The target is a DUF6894 domain-containing protein from an unclassified Devosia, and the sequence used may be just one domain of it. Its site spans a helix, neighbouring strands and loops, with acidic residues bordering a hydrophobic patch.

Target sequence: MPRFFFDISEDDKTVVDPDGHELPSVQKAHEEAVRTTSELSMDTACTTKAHAVKVAVSDASHHLICTTNVSFDPGEIDI

Starting minibinder, 89 residues long: SSKGKKSYKEVPNSLRPFANIFEEEGIEVEELEELYEKVKTKSSVGDVIDIAKDLFGEDFADKLEKLAEKSSSVTFILRFQFFLFLLLN

Here is the predicted structure of the unmutated complex.
Amino acid sequence: MPRFFFDISEDDKTVVDPDGHELPSVQKAHEEAVRTTSELSMDTACTTKAHAVKVAVSDASHHLICTTNVSFDPGEIDI
Amino acid sequence: SSKGKKSYKEVPNSLRPFANIFEEEGIEVEELEELYEKVKTKSSVGDVIDIAKDLFGEDFADKLEKLAEKSSSVTFILRFQFFLFLLLN
């Protein structure tokens, strides 16, 4: 099975996936990235700051396969 | 001179189920460093559960395994690793 590496960023913190995960296809790796991004994107309590979660998926040759991203924009005070 | 310590109450809501298990079992944040060092390179749920059982016992491992059953293996591992990273950094 091909191996894919999932690097996760939340704002300015990044966790690199050192060992990766065996998955049957690029389509399955994309599904897992979407699922992980979605599950990590839940609200933090009481923030007015912009907030983003990103999952970058690479193959064993270090080719970027996809990037999945969710961002929260709290807007600005309109005066 | 201590680093700022994280609390289980500071985790995002999406990671609250993990925090609940640790709080229920009385495991303090200071005890997570060895767990994180052992799991941060694992890609198997079985390996993660075995480490959890070895460090914190069967009851803790059973609760964690039940959470792993609610998601895909990859998503569970990535979320659990990220949960530990956030608490220790």

The target's patch includes Phe6, Ile8, Val15 and Leu40, and its acids include Glu10, Asp17, Asp19, Glu32, Glu39 and Asp43. The binder meets this surface mainly through its fifth helix. All structures and outcomes here are computed predictions, with no binding measured. Each step modifies the best design so far, the incumbent, and is compared with it.

In step 1, Arg79Gln in the binder is expected to lower affinity. Arg79, on the fifth helix, lies against target Leu40 and forms a salt bridge with Glu39. With glutamine the binder has no reliable placement, plausibly because a neutral amide cannot replace that charge pair.

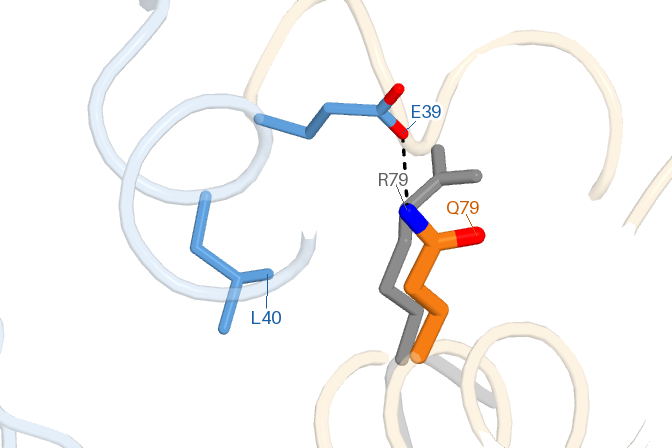
Arg79Gln, with the old side chain gray, the new one orange, and target Glu39 and Leu40 blue. Throughout, dashed lines are the polar contacts of just the one model drawn; the text goes by what most predictions agree on, which may be fewer bonds.

In step 2, predicted binding under Leu78Phe is severely impaired. Leu78, on the same helix, nestles against target Phe6, Ile8 and Thr36. Phenylalanine is also hydrophobic, yet leaves the docking uncertain, suggesting that its rigid ring fits poorly.

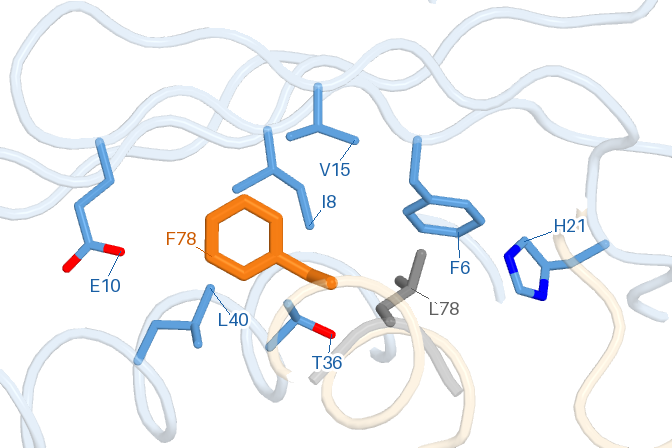
Leu78Phe among target residues including Phe6, Ile8 and Thr36.

In step 3, the Phe82Arg variant's modelled affinity sinks below the incumbent's. One turn further along, Phe82 covers target Ile8, Glu10, Val15 and Leu40. Arginine might pair with the glutamate, but no dependable complex emerges, perhaps because its charge suits the hydrophobic neighbours badly.

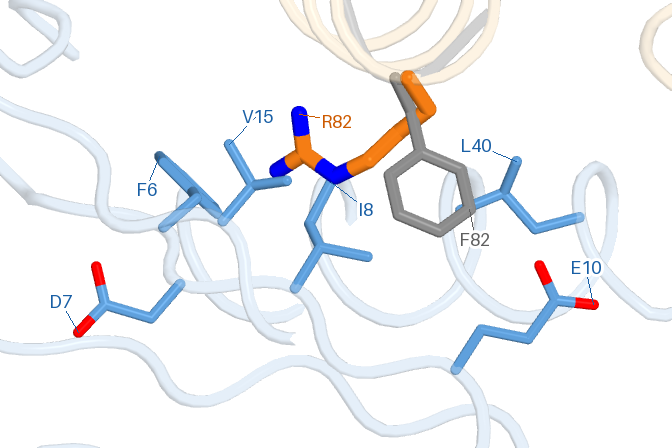
Phe82Arg, overlaid on the earlier design's pose, near target Ile8, Glu10, Val15 and Leu40.

Under Arg79Tyr, step 4, interaction is predicted to be strongly disfavoured. Tyrosine cannot form arginine's salt bridge to target Glu39, and the binder's position becomes doubtful. An awkward ring may compound the loss of charge.

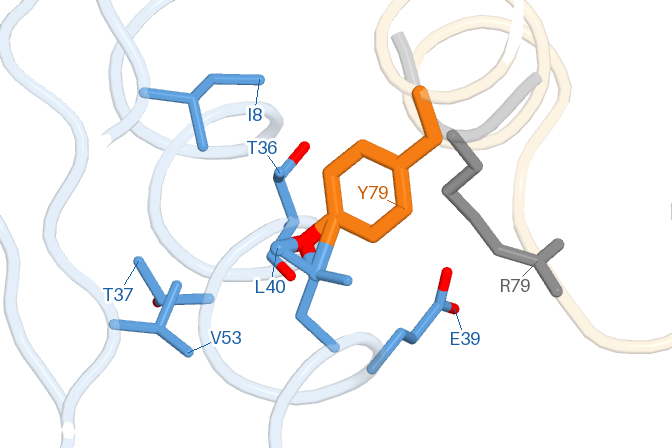
Arg79Tyr near target Thr36, Glu39 and Leu40.

Step 5 combines Thr41Tyr, Arg79Tyr, Phe82Trp and Leu86Val, and computed engagement fades sharply. The binder's loop residue Thr41 only grazes target Pro18 and Asp19, as its helical Leu86 does target Glu10 and Lys13, while positions 79 and 82 are central. The new contacts are uncertain. Arg79Tyr alone could explain the decline, so the other substitutions cannot be judged.

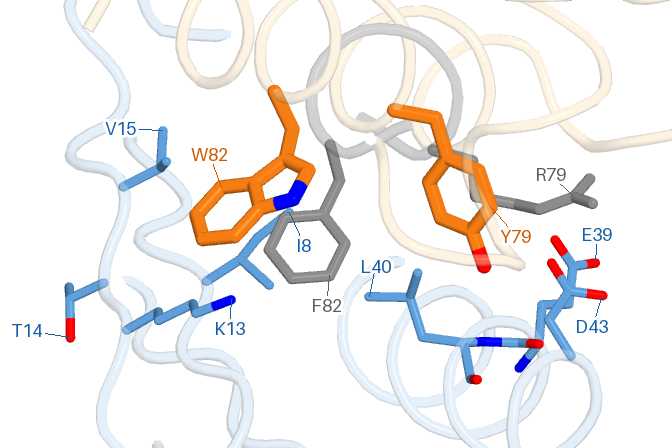
Phe82Trp and Arg79Tyr near target Ile8, Val15, Glu39 and Leu40.

In step 6, Arg79Lys is expected to raise affinity, and this variant becomes the incumbent. Lysine keeps both the salt bridge to target Glu39 and the packing against Leu40. Nearby, target Lys13 trades contact with binder Phe85 for Leu86. Retaining the charge appears important, though the contacts do not explain lysine's advantage over arginine.

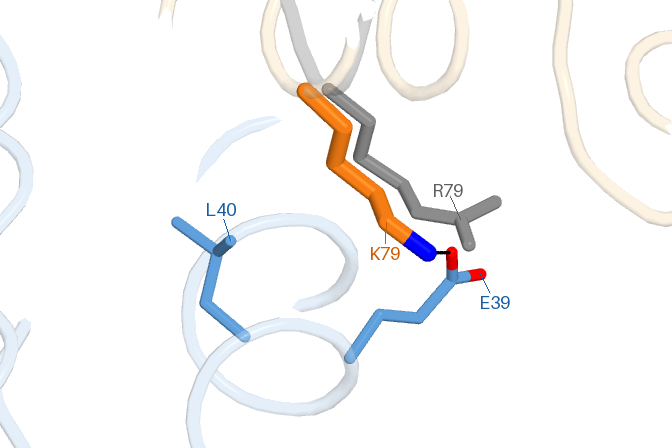
Arg79Lys beside target Glu39 and Leu40.

In step 7, predicted binding under Asn13Asp, Pro17Lys, Val45Ala and Phe82Tyr is improved, and all four are carried forward. Tyr82 retains the ring's hydrophobic contacts and adds a hydrogen bond to target Glu10. In the first helix, Lys17 makes a salt bridge to target Asp43 where proline had no steady partner, and binder Lys79 reaches that acid too. Binder loop residue 13 shifts from target Asp43 to Thr44, while position 45, in the third helix, stays off the interface. The added polar pairings may help, but no single substitution can take the credit.

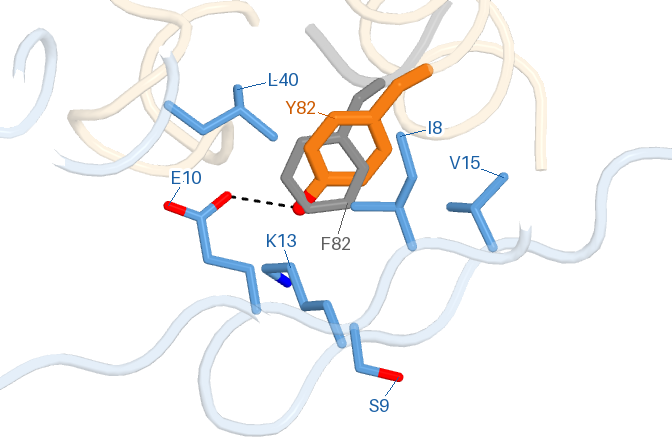
Phe82Tyr with target Ile8, Glu10, Val15 and Leu40.

In step 8, the Phe85Val variant's modelled affinity rises, making it the incumbent. Late in the fifth helix, valine keeps phenylalanine's contact with target Val15 and adds Pro18. Binder Tyr36 and Gln81 gain hydrogen bonds to target Asp19 and Asp17 respectively, while binder Ser43 and Thr75 lose theirs to target His21 and Thr36. The smaller side chain may let the binder settle better against the target's loop.

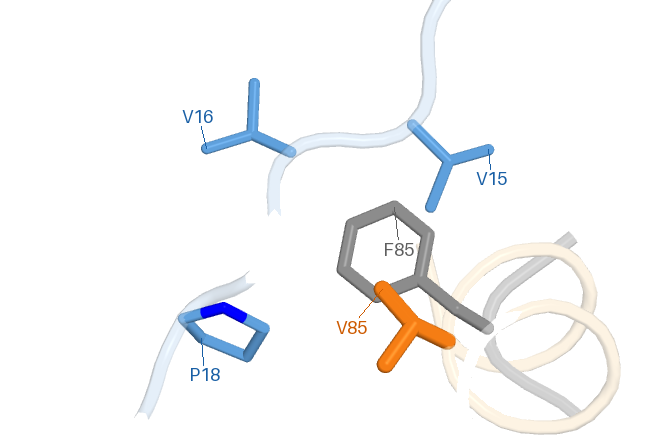
Phe85Val beside target Val15, Val16 and Pro18.

Under Tyr36Arg, step 9, interaction is predicted to be essentially unaffected, so the incumbent stays. This second-helix position exchanges a hydrogen bond to target Asp19 for a salt bridge. Charge pairs must compete with water, which may explain why nothing is gained.

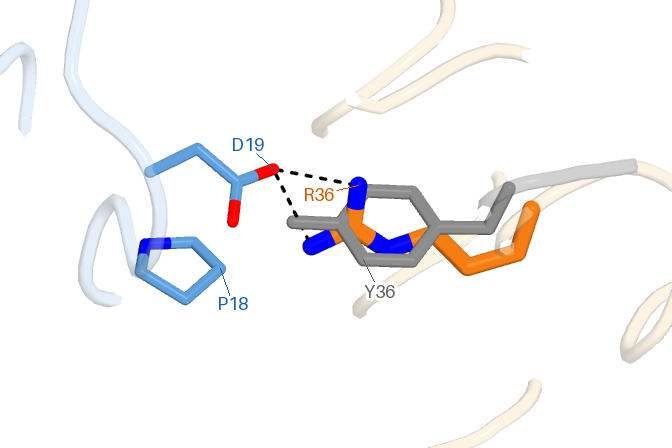
Tyr36Arg beside target Pro18 and Asp19.

In step 10, the Leu86Gln variant's computed engagement remains steady, and leucine is retained. Both side chains rest against target Val15, suggesting that this end of the helix need not be strictly hydrophobic.

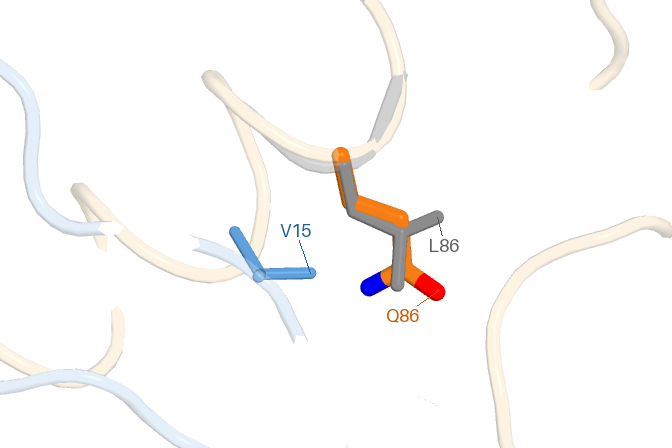
Leu86Gln next to target Val15.

In step 11, Tyr82Ser is expected to lower affinity. Serine only brushes target Ile8 and Val15, losing tyrosine's contact with Leu40 and hydrogen bond to Glu10. A hydroxyl seems of little use without the ring that positions it and covers the patch.

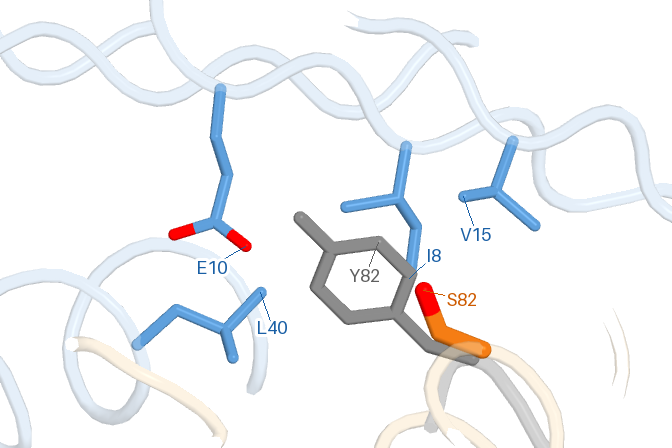
Tyr82Ser with target Ile8, Glu10, Val15 and Leu40.

In step 12, predicted binding under Tyr36Thr, Thr75His, Lys79Asn and Tyr82Leu is greatly impaired, with no trustworthy arrangement of the complex. Every replaced residue had bonded to a target acid, including the fifth helix's Thr75 to target Glu32. Disturbing so much polar pairing probably matters, but the blame cannot be apportioned.

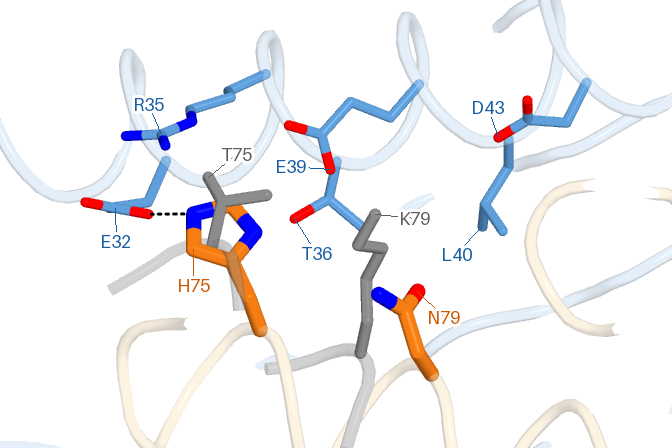
Thr75His and Lys79Asn near target Glu32, Thr36, Glu39 and Asp43.

In step 13, the Phe22Ala variant's modelled affinity stays level with the incumbent's, and it is not adopted. Neither side chain at this first-helix position consistently touches the target. Contacts gained elsewhere, including binder Lys40 against target Asp19, bring no clear benefit.

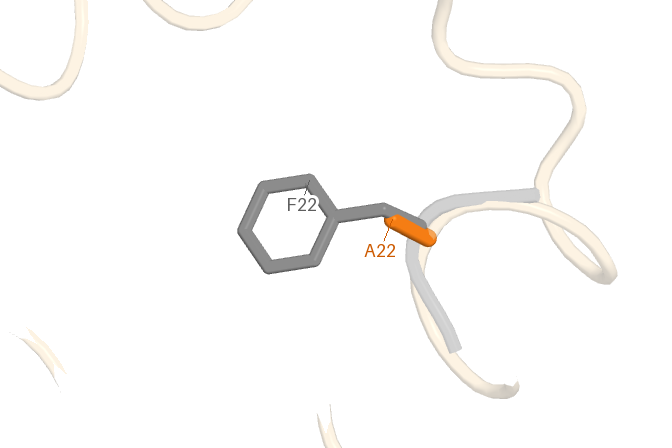
Phe22Ala, with no target residue near enough to draw.

Under Ser14Leu, Ser71Tyr, Thr75Trp and Val85Trp, step 14, interaction is predicted to be heavily disfavoured. The binder's loop serines 14 and 71 and its Thr75 had hydrogen-bonded to target Glu10, Glu39 and Glu32 respectively, while its Val85 met target Val15 and Pro18. Every replacement is bulkier, and the binder cannot be placed reliably. Crowding and lost hydrogen bonds are both plausible causes.

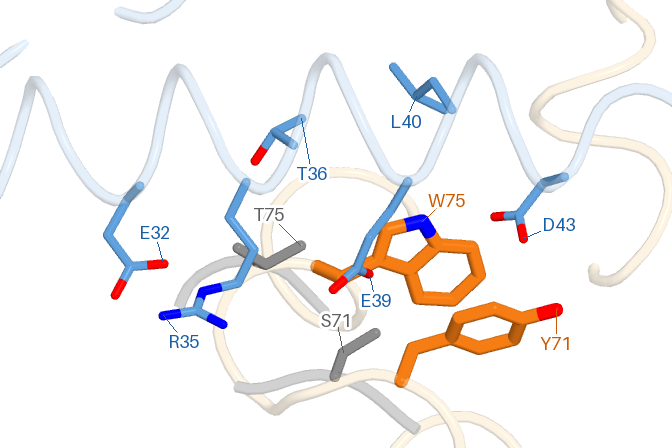
Thr75Trp and Ser71Tyr, overlaid on the earlier design's pose, near target Glu32, Arg35 and Glu39.

In step 15, the Leu78Gln variant's computed engagement fades markedly. In the incumbent, leucine touches target Phe6, His21 and Thr36. Glutamine still meets the first two and hydrogen-bonds to the third, but that bond probably fails to repay the cost of burying a polar amide.

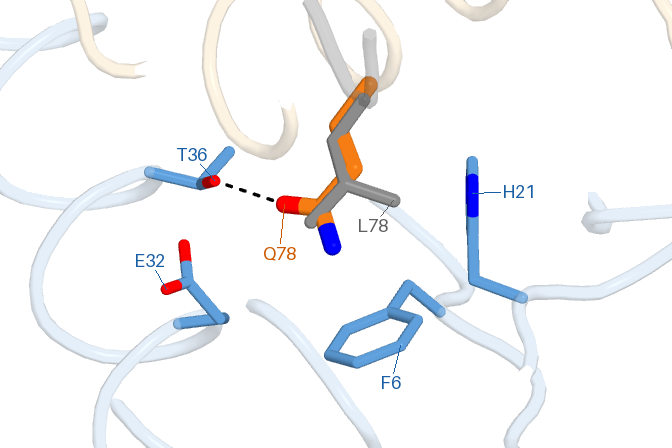
Leu78Gln among target Phe6, His21, Glu32 and Thr36.

In step 16, Tyr82Leu is expected to lower affinity substantially. Leucine keeps contact with target Val15 and Leu40 but loses Ile8 and Glu10, and binder Tyr36 and Gln81 lose their hydrogen bonds to the target's loop aspartates. This wider disturbance may explain why the drop exceeds serine's.

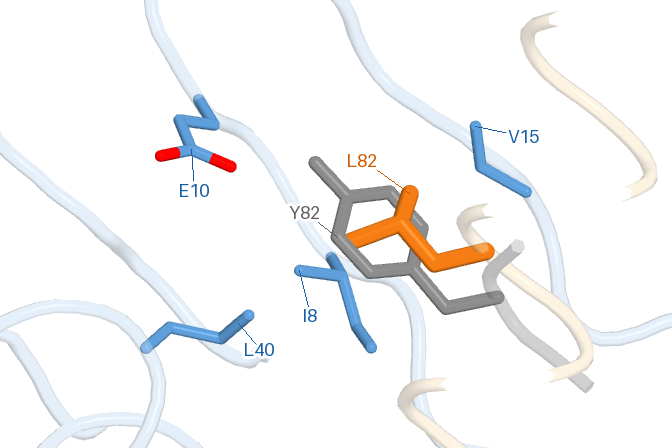
Tyr82Leu with target Ile8, Glu10, Val15 and Leu40.

In step 17, predicted binding under Ile77Thr is preserved, and the incumbent stands. Either side chain merely skims target His21 from the fifth helix, and the contacts gained and lost elsewhere appear to balance.

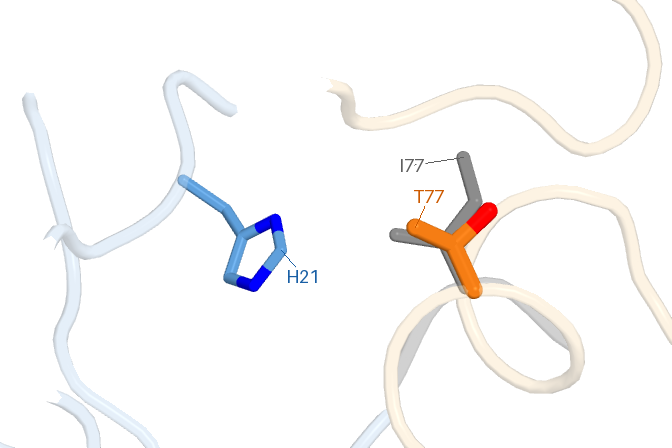
Ile77Thr beside target His21.

Step 18 combines Asp13His, Lys17Tyr, Tyr36Ser and Lys79His, and modelled affinity sinks far below the incumbent's. Beforehand, binder Asp13 touches target Thr44, binder Tyr36 bonds to target Asp19, and binder Lys17 now scarcely reaches target Asp43. The variant's docking is unresolved. Mostly neutral histidine is unlikely to sustain Lys79's salt bridges, although its effect is not isolated here.

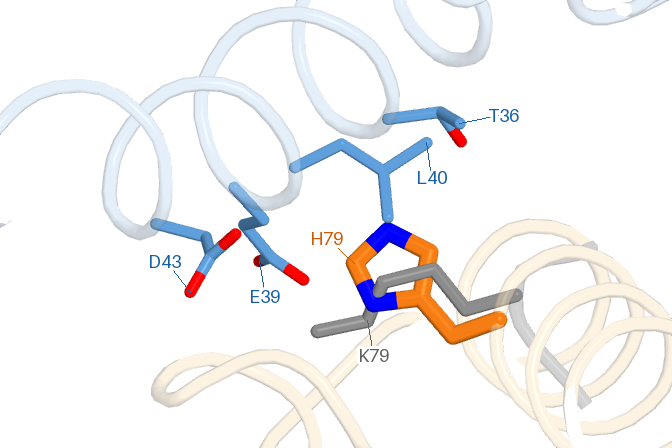
Lys79His near target Thr36, Glu39, Leu40 and Asp43.

The best design overall is the one from step 8, carrying Asn13Asp, Pro17Lys, Val45Ala, Arg79Lys, Phe82Tyr and Phe85Val. It is predicted to bind far better than the starting design, through a confidently modelled interface.

Final sequence: SSKGKKSYKEVPDSLRKFANIFEEEGIEVEELEELYEKVKTKSSAGDVIDIAKDLFGEDFADKLEKLAEKSSSVTFILKFQYFLVLLLN

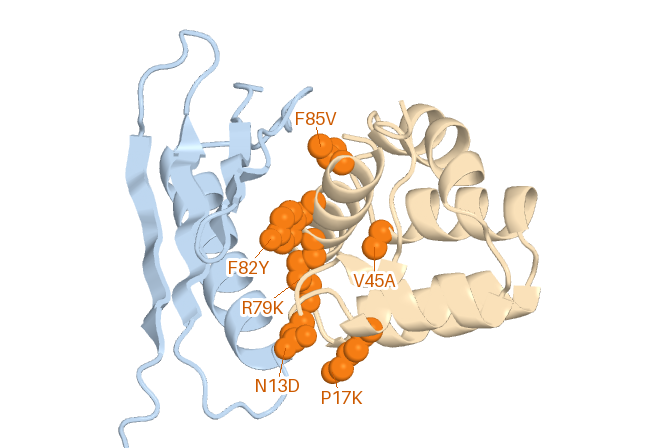
The final complex, with the target pale blue, the binder pale orange, and side chains that differ from the start as orange spheres.

For this target, the predictions favour a helix that covers the hydrophobic patch and pairs with the surrounding acids, with binder positions 78, 79 and 82 carrying the interface. They favour leucine at 78 against target Phe6, a positive charge at 79, preferably lysine, toward target Glu39 and Asp43, and an aromatic ring at 82, where tyrosine also bonds to target Glu10. Compact valine is preferred to phenylalanine at 85. Around this core, the binder's Ser14, Ser71, Ser72, Thr75 and Gln81 supply hydrogen bonds to target acids, while its positions 22, 36, 77 and 86 each tolerate the single substitution tried. The changes to avoid are removing the charge at 79, putting a ring or polar amide at 78, giving up the ring at 82, and enlarging several small interface residues at once.